Engineer: The target is the energy transducer TonB from an Acetobacteraceae bacterium.

Target sequence: MILGTGRVEGAVSRGVTRIDQRPPTYPYESRLRNEEGTVVLVLRVGTRGQVVDVQLLTSSGYRRLDAQAMQDAWTWRFNPKVENGQPVEATVRAPVTFRLTR

Starting minibinder: EEYYIYFRVGGGSRVIYSFYSSEGGKYIFPEKEISEERLERLLEKIRSRKKDIFIFPKMIVVFFDSEEELREFAEWLRRQQ

Predicted complex (target, then binder):
């Protein structure tokens, strides 16, 4: 925990960044049906770097892929946004691409 | 545009849900806490009613073909609690 709510010497500000870049979980039925595409999500990232909200911005064209991307996003972790030395909530756009290998 | 409801399943028996559409999340329910038994009964009713449902350990998503279908489902859902 950071000491108190006070400011540190020289206020620090940073944007939100994702810590873990794992490939998306590919649903089994989507593989069988050759479903591919990109889901764009809007995430709210809390002051502890955890995802606190997930919204579907752009569909991949396949609901199964869209839902899987939303589920995966809840497991992601971020370095939180910092303004004037304090972690704050941030909104992040996150594309999730599903492509089958040949 | 996609019309959907998602439920976030928190620790214990807490269920959090919001209604969102590509038009900026028109329908949002307050957070609700229900027992695990009530959650399972609700899921059984939803499954019997909707085929476009995706259930994960910590999230449930239901998709709809129109805003009207979503609204009717939301009203039905409120009555199930």
């Amino acid at each position: 925990m950071i000491l108190g709510t006070g400011r540190v010497e020289g206020a620090v500000s940073r944007g939100v960044t994702r810590i873990d870049q794992r490939p998306p979980t590919y649903p089994y039925e989507s593989r069988l049906r050759n479903e591919e595409g990109t889901v764009v999500l809007v995430l709210r990232v809390g002051t502890r770097g955890q995802v606190v909200d997930v919204q579907l911005l752009t569909s991949s064209g396949y609901r199964r892929l869209d839902a899987q991307a939303m589920q995966d996003a809840w497991t992601w972790r971020f370095n939180p946004k910092v303004e004037n030395g304090q972690p704050v909530e941030a909104t992040v756009r996150a594309p999730v691409t599903f492509r089958l290998t040949r | 545009e996609e019309y959907y409801i998602y439920f976030r399943v928190g620790g214990g028996s807490r269920v959090i849900y919001s209604f969102y559409s590509s038009e900026g999340g028109k329908y949002i329910f307050p957070e609700k806490e229900i027992s695990e038994e009530r959650l399972e009964r609700l899921l059984e009713k939803i499954r019997s009613r909707k085929k476009d449902i995706f259930i994960f350990p910590k999230m449930i998503v239901v998709f709809f073909d129109s805003e009207e279908e979503l609204r009717e489902f939301a009203e039905w859902l409120r009555r199930q609690q």

Analyst: Every structure and binding outcome here is a computational prediction, not a measurement.

Engineer: The first candidate changes binder Tyr4 to His, Phe56 to Arg and Phe63 to Leu. On the target, Tyr4 touches Leu56 and Met70, Phe56 covers Ala67, Gln68 and Gln71, and Phe63 meets Arg63 and Ala67. Is it predicted to improve on the start?

Analyst: No, a large step backward, with no reliable binding pose. Lost aromatic packing is a plausible cause, though no single substitution can be blamed. The start remains the parent, the best design so far.

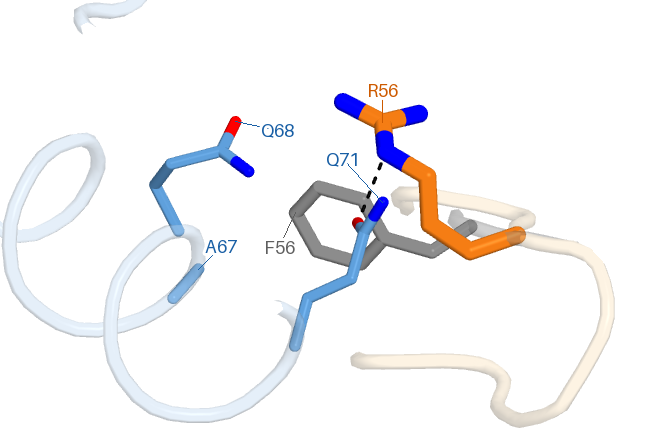
Binder Phe56 to Arg, with the old side chain gray, the new one orange, and target Ala67, Gln68 and Gln71 blue. These views use one predicted model apiece and draw its polar contacts as dashes; the text counts only contacts that most of the models share.

Engineer: Next, binder Pro57 to Asn, Met59 to Leu and Phe63 to Arg. Pro57 grazes target Gln71, Met59 lies against target Met70, Gln71 and Trp74, and Phe63 against target Arg63 and Ala67. Better, worse or tie?

Analyst: Far worse in the prediction, with no settled placement. One suspect is the new positive charge beside target Arg63.

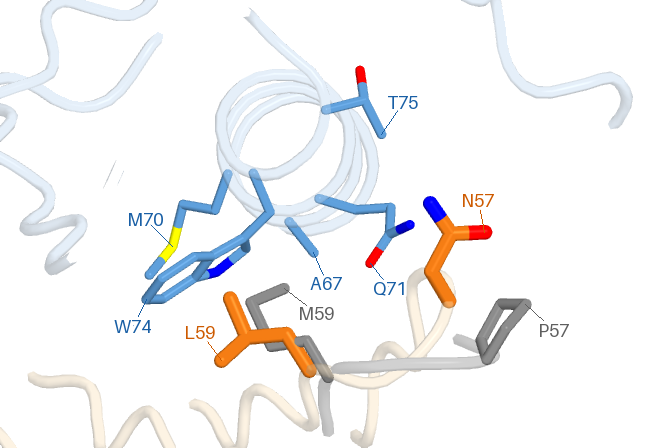
Binder Met59 to Leu and Pro57 to Asn, overlaid on the parent's pose near target Met70, Gln71 and Trp74.

Engineer: Take binder Phe56 to Arg, Met59 to Leu and Phe64 to Leu. The first two touch target Gln71, while Phe64's backbone hydrogen-bonds to target Arg63. True or false: this binds less well than the parent.

Analyst: True, predicted binding is far weaker and the pose uncertain. Changing neighbouring side chains may spoil the fit against the target helix.

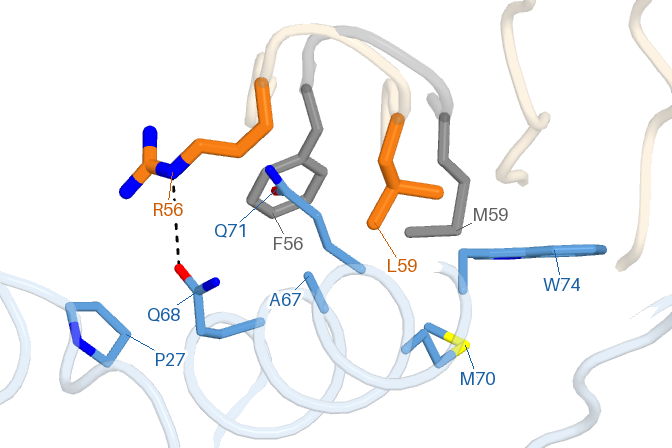
Binder Met59 to Leu and Phe56 to Arg, with target Ala67, Met70, Gln71 and Trp74.

Engineer: What happens with binder Glu2 to Gln, Tyr4 to Val and Phe54 to Asp? Glu2 forms a salt bridge with target Arg63, Tyr4 hydrogen-bonds to target Leu56's backbone, and Phe54 covers target Arg63, Arg64 and Ala67.

Analyst: Modelled binding gets much weaker, and no dependable complex emerges. Removing a charge partner along with the aromatic surfaces probably costs too much.

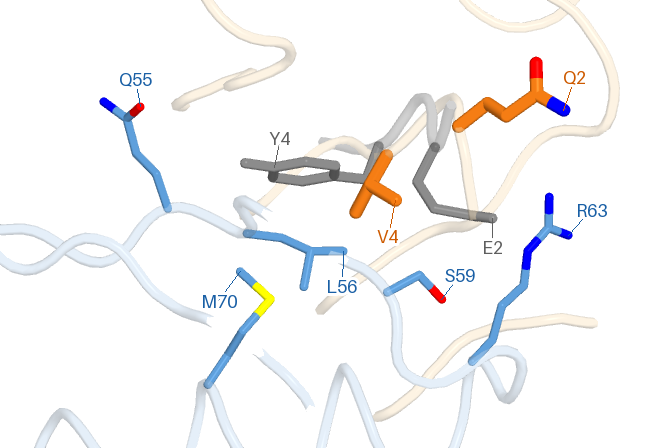
Binder Glu2 to Gln and Tyr4 to Val, overlaid on the parent's pose near target Leu56, Arg63 and Met70.

Engineer: Consider binder Glu2 to Leu, Tyr4 to Met and Val61 to Lys. Glu2 and Tyr4 rest on target Leu56, while Val61 has no consistent contact. A help, a hindrance or neither?

Analyst: A large predicted hindrance, leaving the pose unresolved. Leucine cannot form a salt bridge and methionine lacks tyrosine's ring and hydroxyl, either of which could matter.

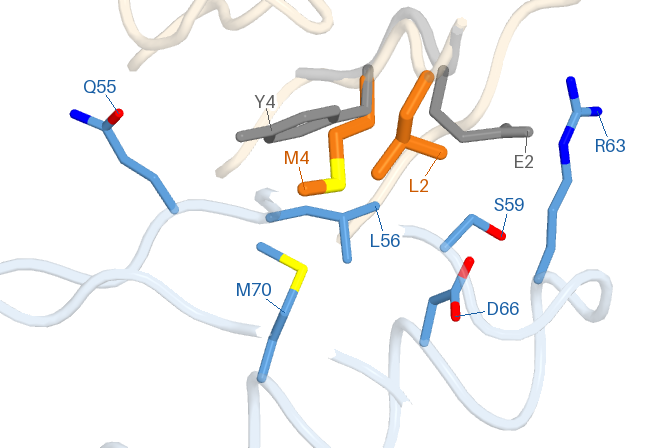
Binder Glu2 to Leu and Tyr4 to Met, overlaid on the parent's pose near target Leu56, Arg63 and Met70.

Engineer: Now binder Tyr4 to Lys, Phe63 to Asp and Phe64 to Gln. Tyr4 touches target Leu56 and Met70, and both phenylalanines contact target Arg63. Is this an improvement?

Analyst: No, a large computed step backward, without a trustworthy pose. Charged side chains probably replace the aromatic packing poorly.

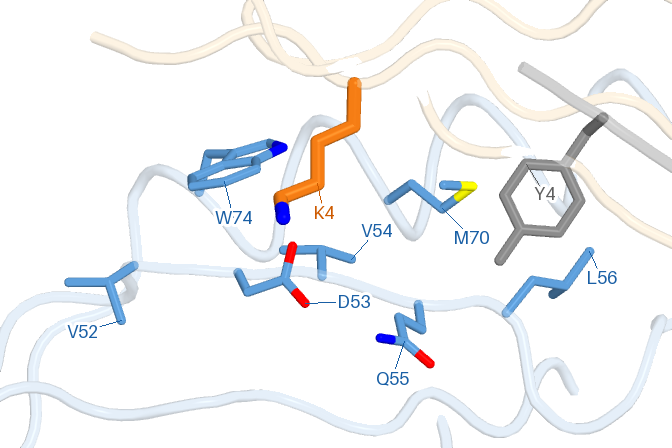
Binder Tyr4 to Lys, overlaid on the parent's pose near target Leu56 and Met70.

Engineer: Binder Tyr6 hydrogen-bonds to target Asp53 and touches target Met70 and Trp74, while Phe63 meets target Arg63 and Ala67. Tag Tyr6 to Phe with Phe63 to Tyr: better, worse or tie.

Analyst: Worse, as modelled. Phe6 keeps only target Trp74, and Tyr63 bonds to target Arg63's backbone but leaves Ala67. Binder Tyr20 and Lys26 pick up target Asp53, apparently without offsetting the lost packing.

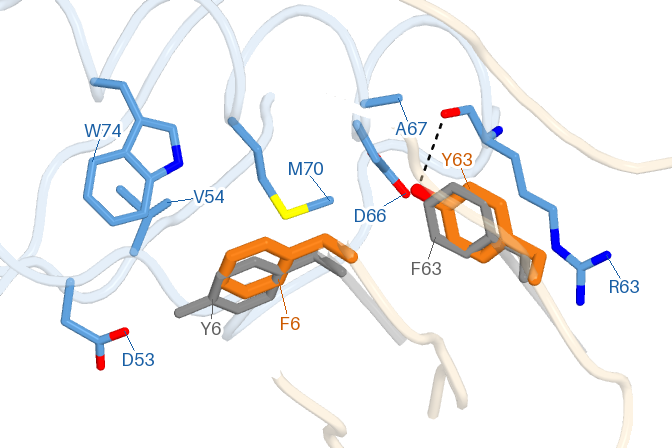
Binder Phe63 to Tyr and Tyr6 to Phe, with target Asp53, Arg63, Ala67 and Trp74.

Engineer: Binder Phe56 and Met59 span the target helix from Ala67 to Trp74. True or false: with Phe56 to Asn and Met59 to Ser, binding falls below the parent's.

Analyst: True, it is predicted to fall far below, with no convincing pose. Small polar side chains at both positions probably leave that helix poorly covered.

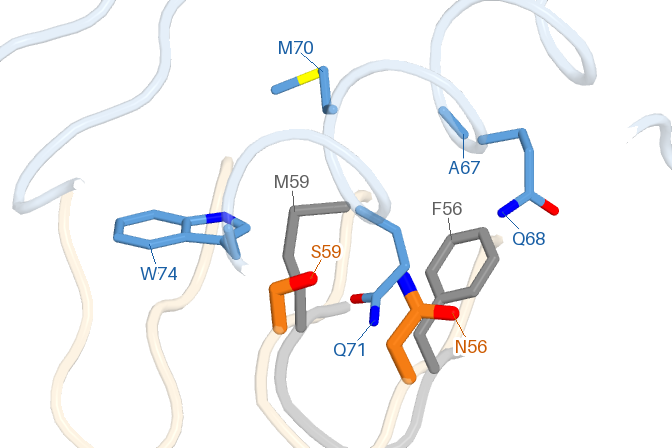
Binder Phe56 to Asn and Met59 to Ser, overlaid on the parent's pose near target Ala67, Gln71 and Trp74.

Engineer: What happens with binder Phe56 to Leu and Phe64 to Glu? Phe56 covers target Ala67, Gln68 and Gln71, and Phe64's backbone bonds to target Arg63.

Analyst: Predicted binding is roughly unchanged, so the parent stays. Binder Leu56 still reaches target Ala67 and Gln71, suggesting a ring is optional there. Glu64 keeps the bond, which uses only its backbone.

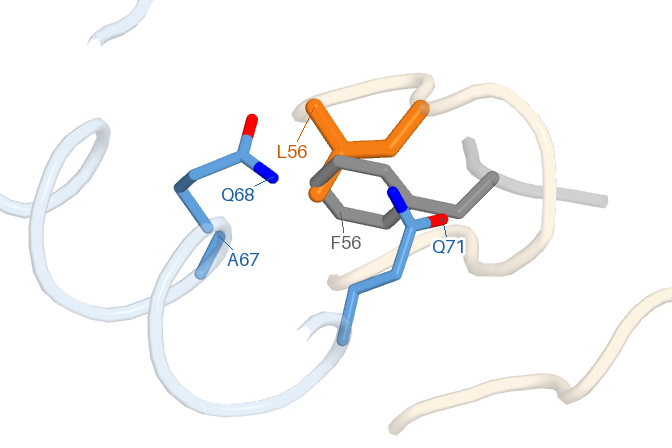
Binder Phe56 to Leu, with target Ala67, Gln68 and Gln71.

Engineer: Binder Arg8 leans on target Trp74, and binder Asp52 pairs with target Arg63. What is your verdict on Arg8 to Asp with Asp52 to Glu?

Analyst: A large hindrance to computed binding. Glu52 keeps the salt bridge, but Asp8 loses target Trp74, and binder Glu2 loses its bridge to target Arg63. Aspartate may be too short to reach the tryptophan, and the longer Glu52 may disturb neighbouring charge pairs.

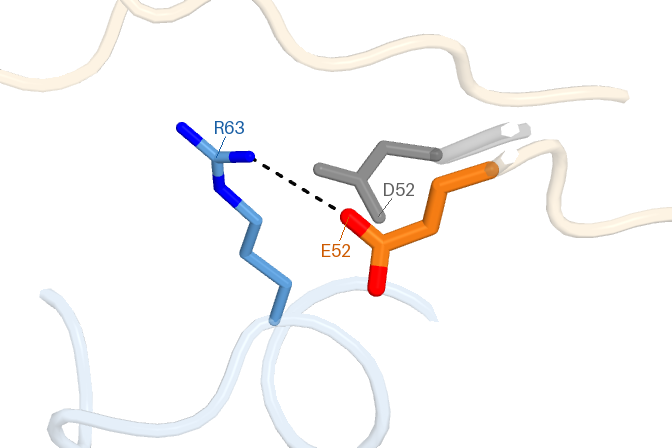
Binder Asp52 to Glu, with target Arg63.

Engineer: Next, binder Ile5 to Ala, Tyr27 to Arg and Phe56 to Leu. Only Phe56 consistently touches the target, at Ala67, Gln68 and Gln71. Is this candidate an improvement?

Analyst: Yes, a predicted improvement, and it becomes the parent. Binder Leu56 holds target Ala67 and Gln71. Arg27 forms a salt bridge with target Asp53, despite sitting near target Arg44, while binder Tyr6 loses its bond to that aspartate. The new bridge may explain the gain, but no substitution is isolated.

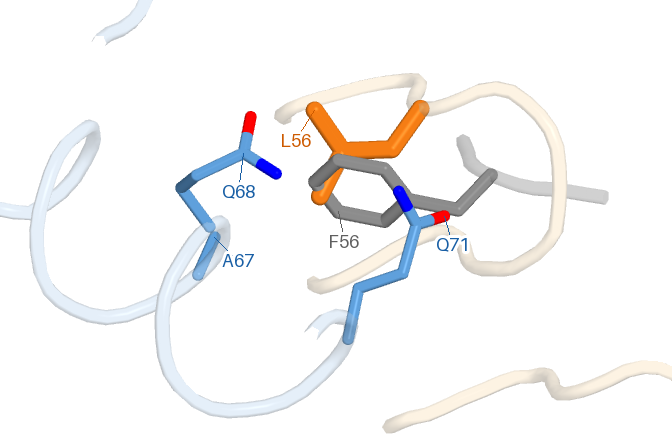
Binder Phe56 to Leu, beside target Ala67, Gln68 and Gln71.

Engineer: In this parent, binder Arg8 touches target Trp74, binder Leu56 meets target Ala67 and Gln71, and Phe64's backbone bonds to target Arg63. Tag Arg8 to Phe, Leu56 to Ser and Phe64 to Glu: better, worse or tie.

Analyst: Far worse by prediction, with no clear docking position. Glu64 is tolerated in an earlier candidate, so suspicion falls on the small polar Ser56, on Phe8, or on both.

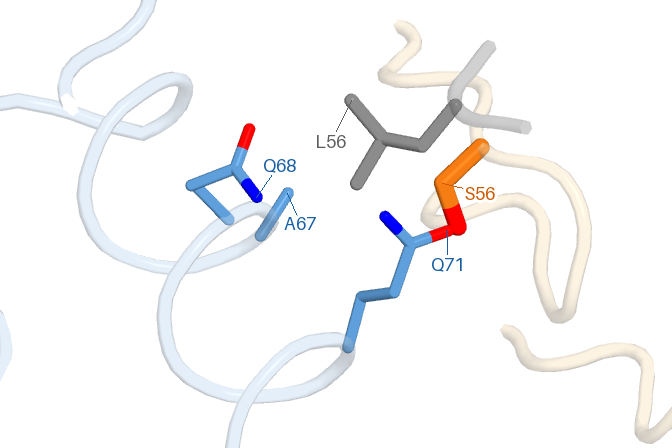
Binder Leu56 to Ser, overlaid on the parent's pose near target Ala67, Gln68 and Gln71.

Engineer: Binder Glu2 and Asp65 form salt bridges with target Arg63. True or false: Glu2 to Arg with Asp65 to Met binds less well than the parent.

Analyst: True, expected binding is much weaker. Arg2 hydrogen-bonds to target Ser59 but puts positive charge near target Arg63, which Met65 only brushes. Binder Phe64's backbone bond also disappears. Trading attraction for repulsion is the likely cost.

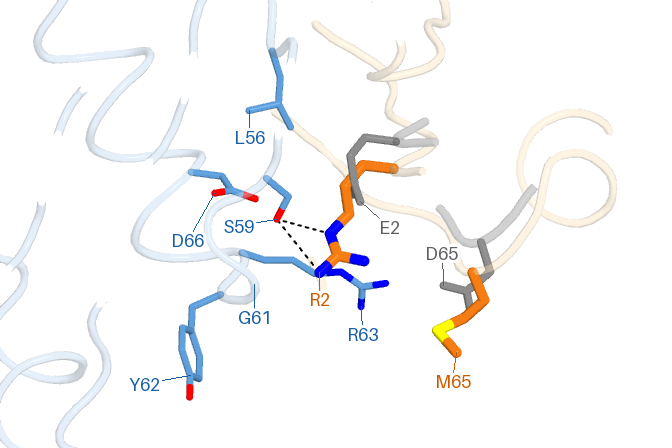
Binder Glu2 to Arg and Asp65 to Met, with target Leu56, Ser59 and Arg63.

Engineer: What happens with binder Met59 to Phe and Arg78 to Glu? Met59 touches target Met70, Gln71 and Trp74, its backbone bonding to Gln71. Arg78, in a binder helix, has no lasting target contact.

Analyst: Modelled binding weakens sharply. Phe59 keeps those neighbours but loses the bond, while binder Tyr4 leaves target Met70 and binder Arg8 leaves target Trp74. The bulky ring may shift the binder out of position.

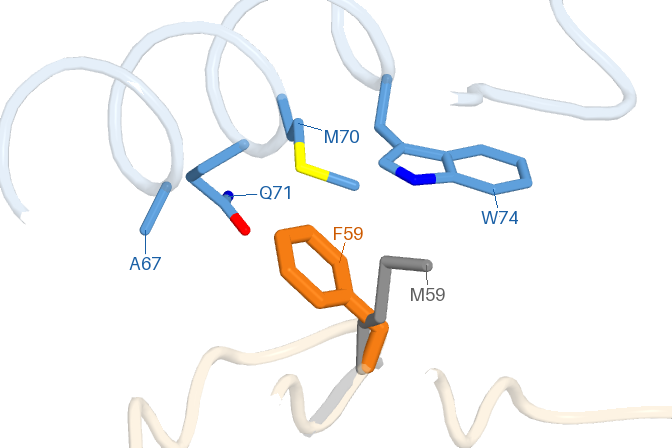
Binder Met59 to Phe, with the parent overlaid on the new pose near target Met70, Gln71 and Trp74.

Engineer: Binder Leu56 touches target Ala67 and Gln71, and Met59 touches target Met70, Gln71 and Trp74. Is Leu56 to Phe with Met59 to Asn a help, a hindrance or neither?

Analyst: Neither, in the prediction, so the parent stays. Phe56 regains target Gln68, while Asn59 gives up its packing and hydrogen-bonds to target Gln71. The gains and losses may cancel.

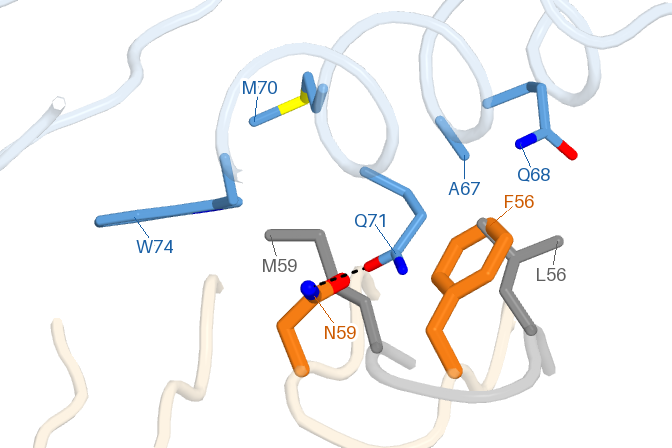
Binder Leu56 to Phe and Met59 to Asn, with target Ala67, Gln68, Gln71 and Trp74.

Engineer: Now binder Tyr6 to Arg and Met59 to Ile. In this parent Tyr6 only grazes target Asp53 and Gln55, while Met59 sits against target Met70, Gln71 and Trp74. Is this an improvement?

Analyst: Yes, predicted binding improves, making this the parent. Arg6 forms a salt bridge with target Asp53 and hydrogen-bonds to target Val54's backbone. Ile59 retains the packing without the backbone bond, and binder Ser22 and Lys58 reach target Leu57 and Thr75, respectively. Adding a charge pair while preserving nonpolar contact plausibly helps, though the substitutions' effects cannot be separated.

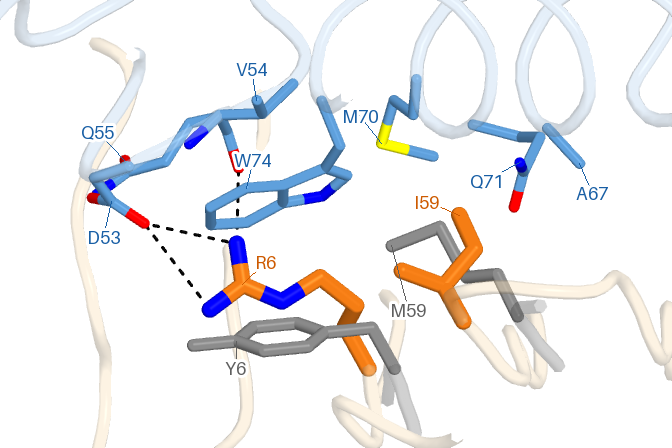
Binder Met59 to Ile and Tyr6 to Arg, with target Asp53, Val54, Met70 and Trp74.

Engineer: Binder Tyr20 rests on target Gln55, and Phe64's backbone bonds to target Arg63. Tag Tyr20 to Glu with Phe64 to Met: better, worse or tie.

Analyst: A computed tie, so neither is kept. Glu20 adds a hydrogen bond to target Gln55, and Met64 preserves the backbone bond. Binder Arg6 loses target Val54 and Ile59 loses target Met70, perhaps offsetting the gain.

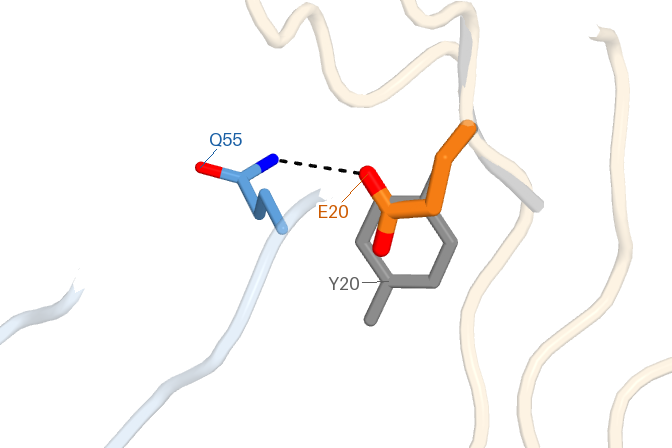
Binder Tyr20 to Glu, with target Gln55.

Engineer: Which design is best overall?

Analyst: The one carrying binder Ile5 to Ala, Tyr6 to Arg, Tyr27 to Arg, Phe56 to Leu and Met59 to Ile. It is predicted to bind far better than the start, with a confidently modelled interface.

Its sequence: EEYYARFRVGGGSRVIYSFYSSEGGKRIFPEKEISEERLERLLEKIRSRKKDIFILPKIIVVFFDSEEELREFAEWLRRQQ

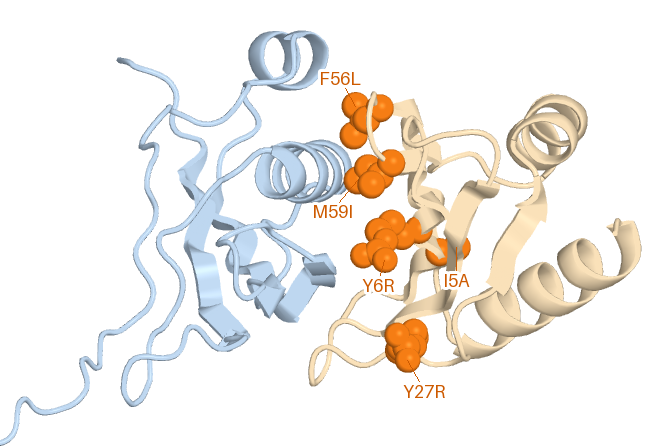
The whole final complex, target pale blue and binder pale orange, with side chains that differ from the start as orange spheres.

Engineer: What does this target want from a binder?

Analyst: The predictions favor nonpolar cover along the target helix, flanked by matching charges. Binder Phe54, Leu56, Ile59, Val61 and Phe63 cover the face running from target Arg63 through Ala67 and Met70 to Trp74. Binder position 56 accepts leucine or phenylalanine. Position 59 suits isoleucine or methionine, though asparagine is tolerated alongside Phe56.

Around that patch, they favor acidic binder residues at 2, 52 and 65 for target Arg63, and a positive partner for target Asp53, supplied by Arg6 in the best design. Binder Tyr4 bonds to target Leu56's backbone, and the long side chain of binder Arg8 lies on target Trp74. Binder position 64 works through its backbone and allows some variety.

They disfavor positive charge near target Arg63, small polar or charged residues at binder position 56, a bulky ring at 59, and replacing binder Tyr4, Arg8, Phe54 or Phe63. Each of these cautions is inferred from substitutions made in combination.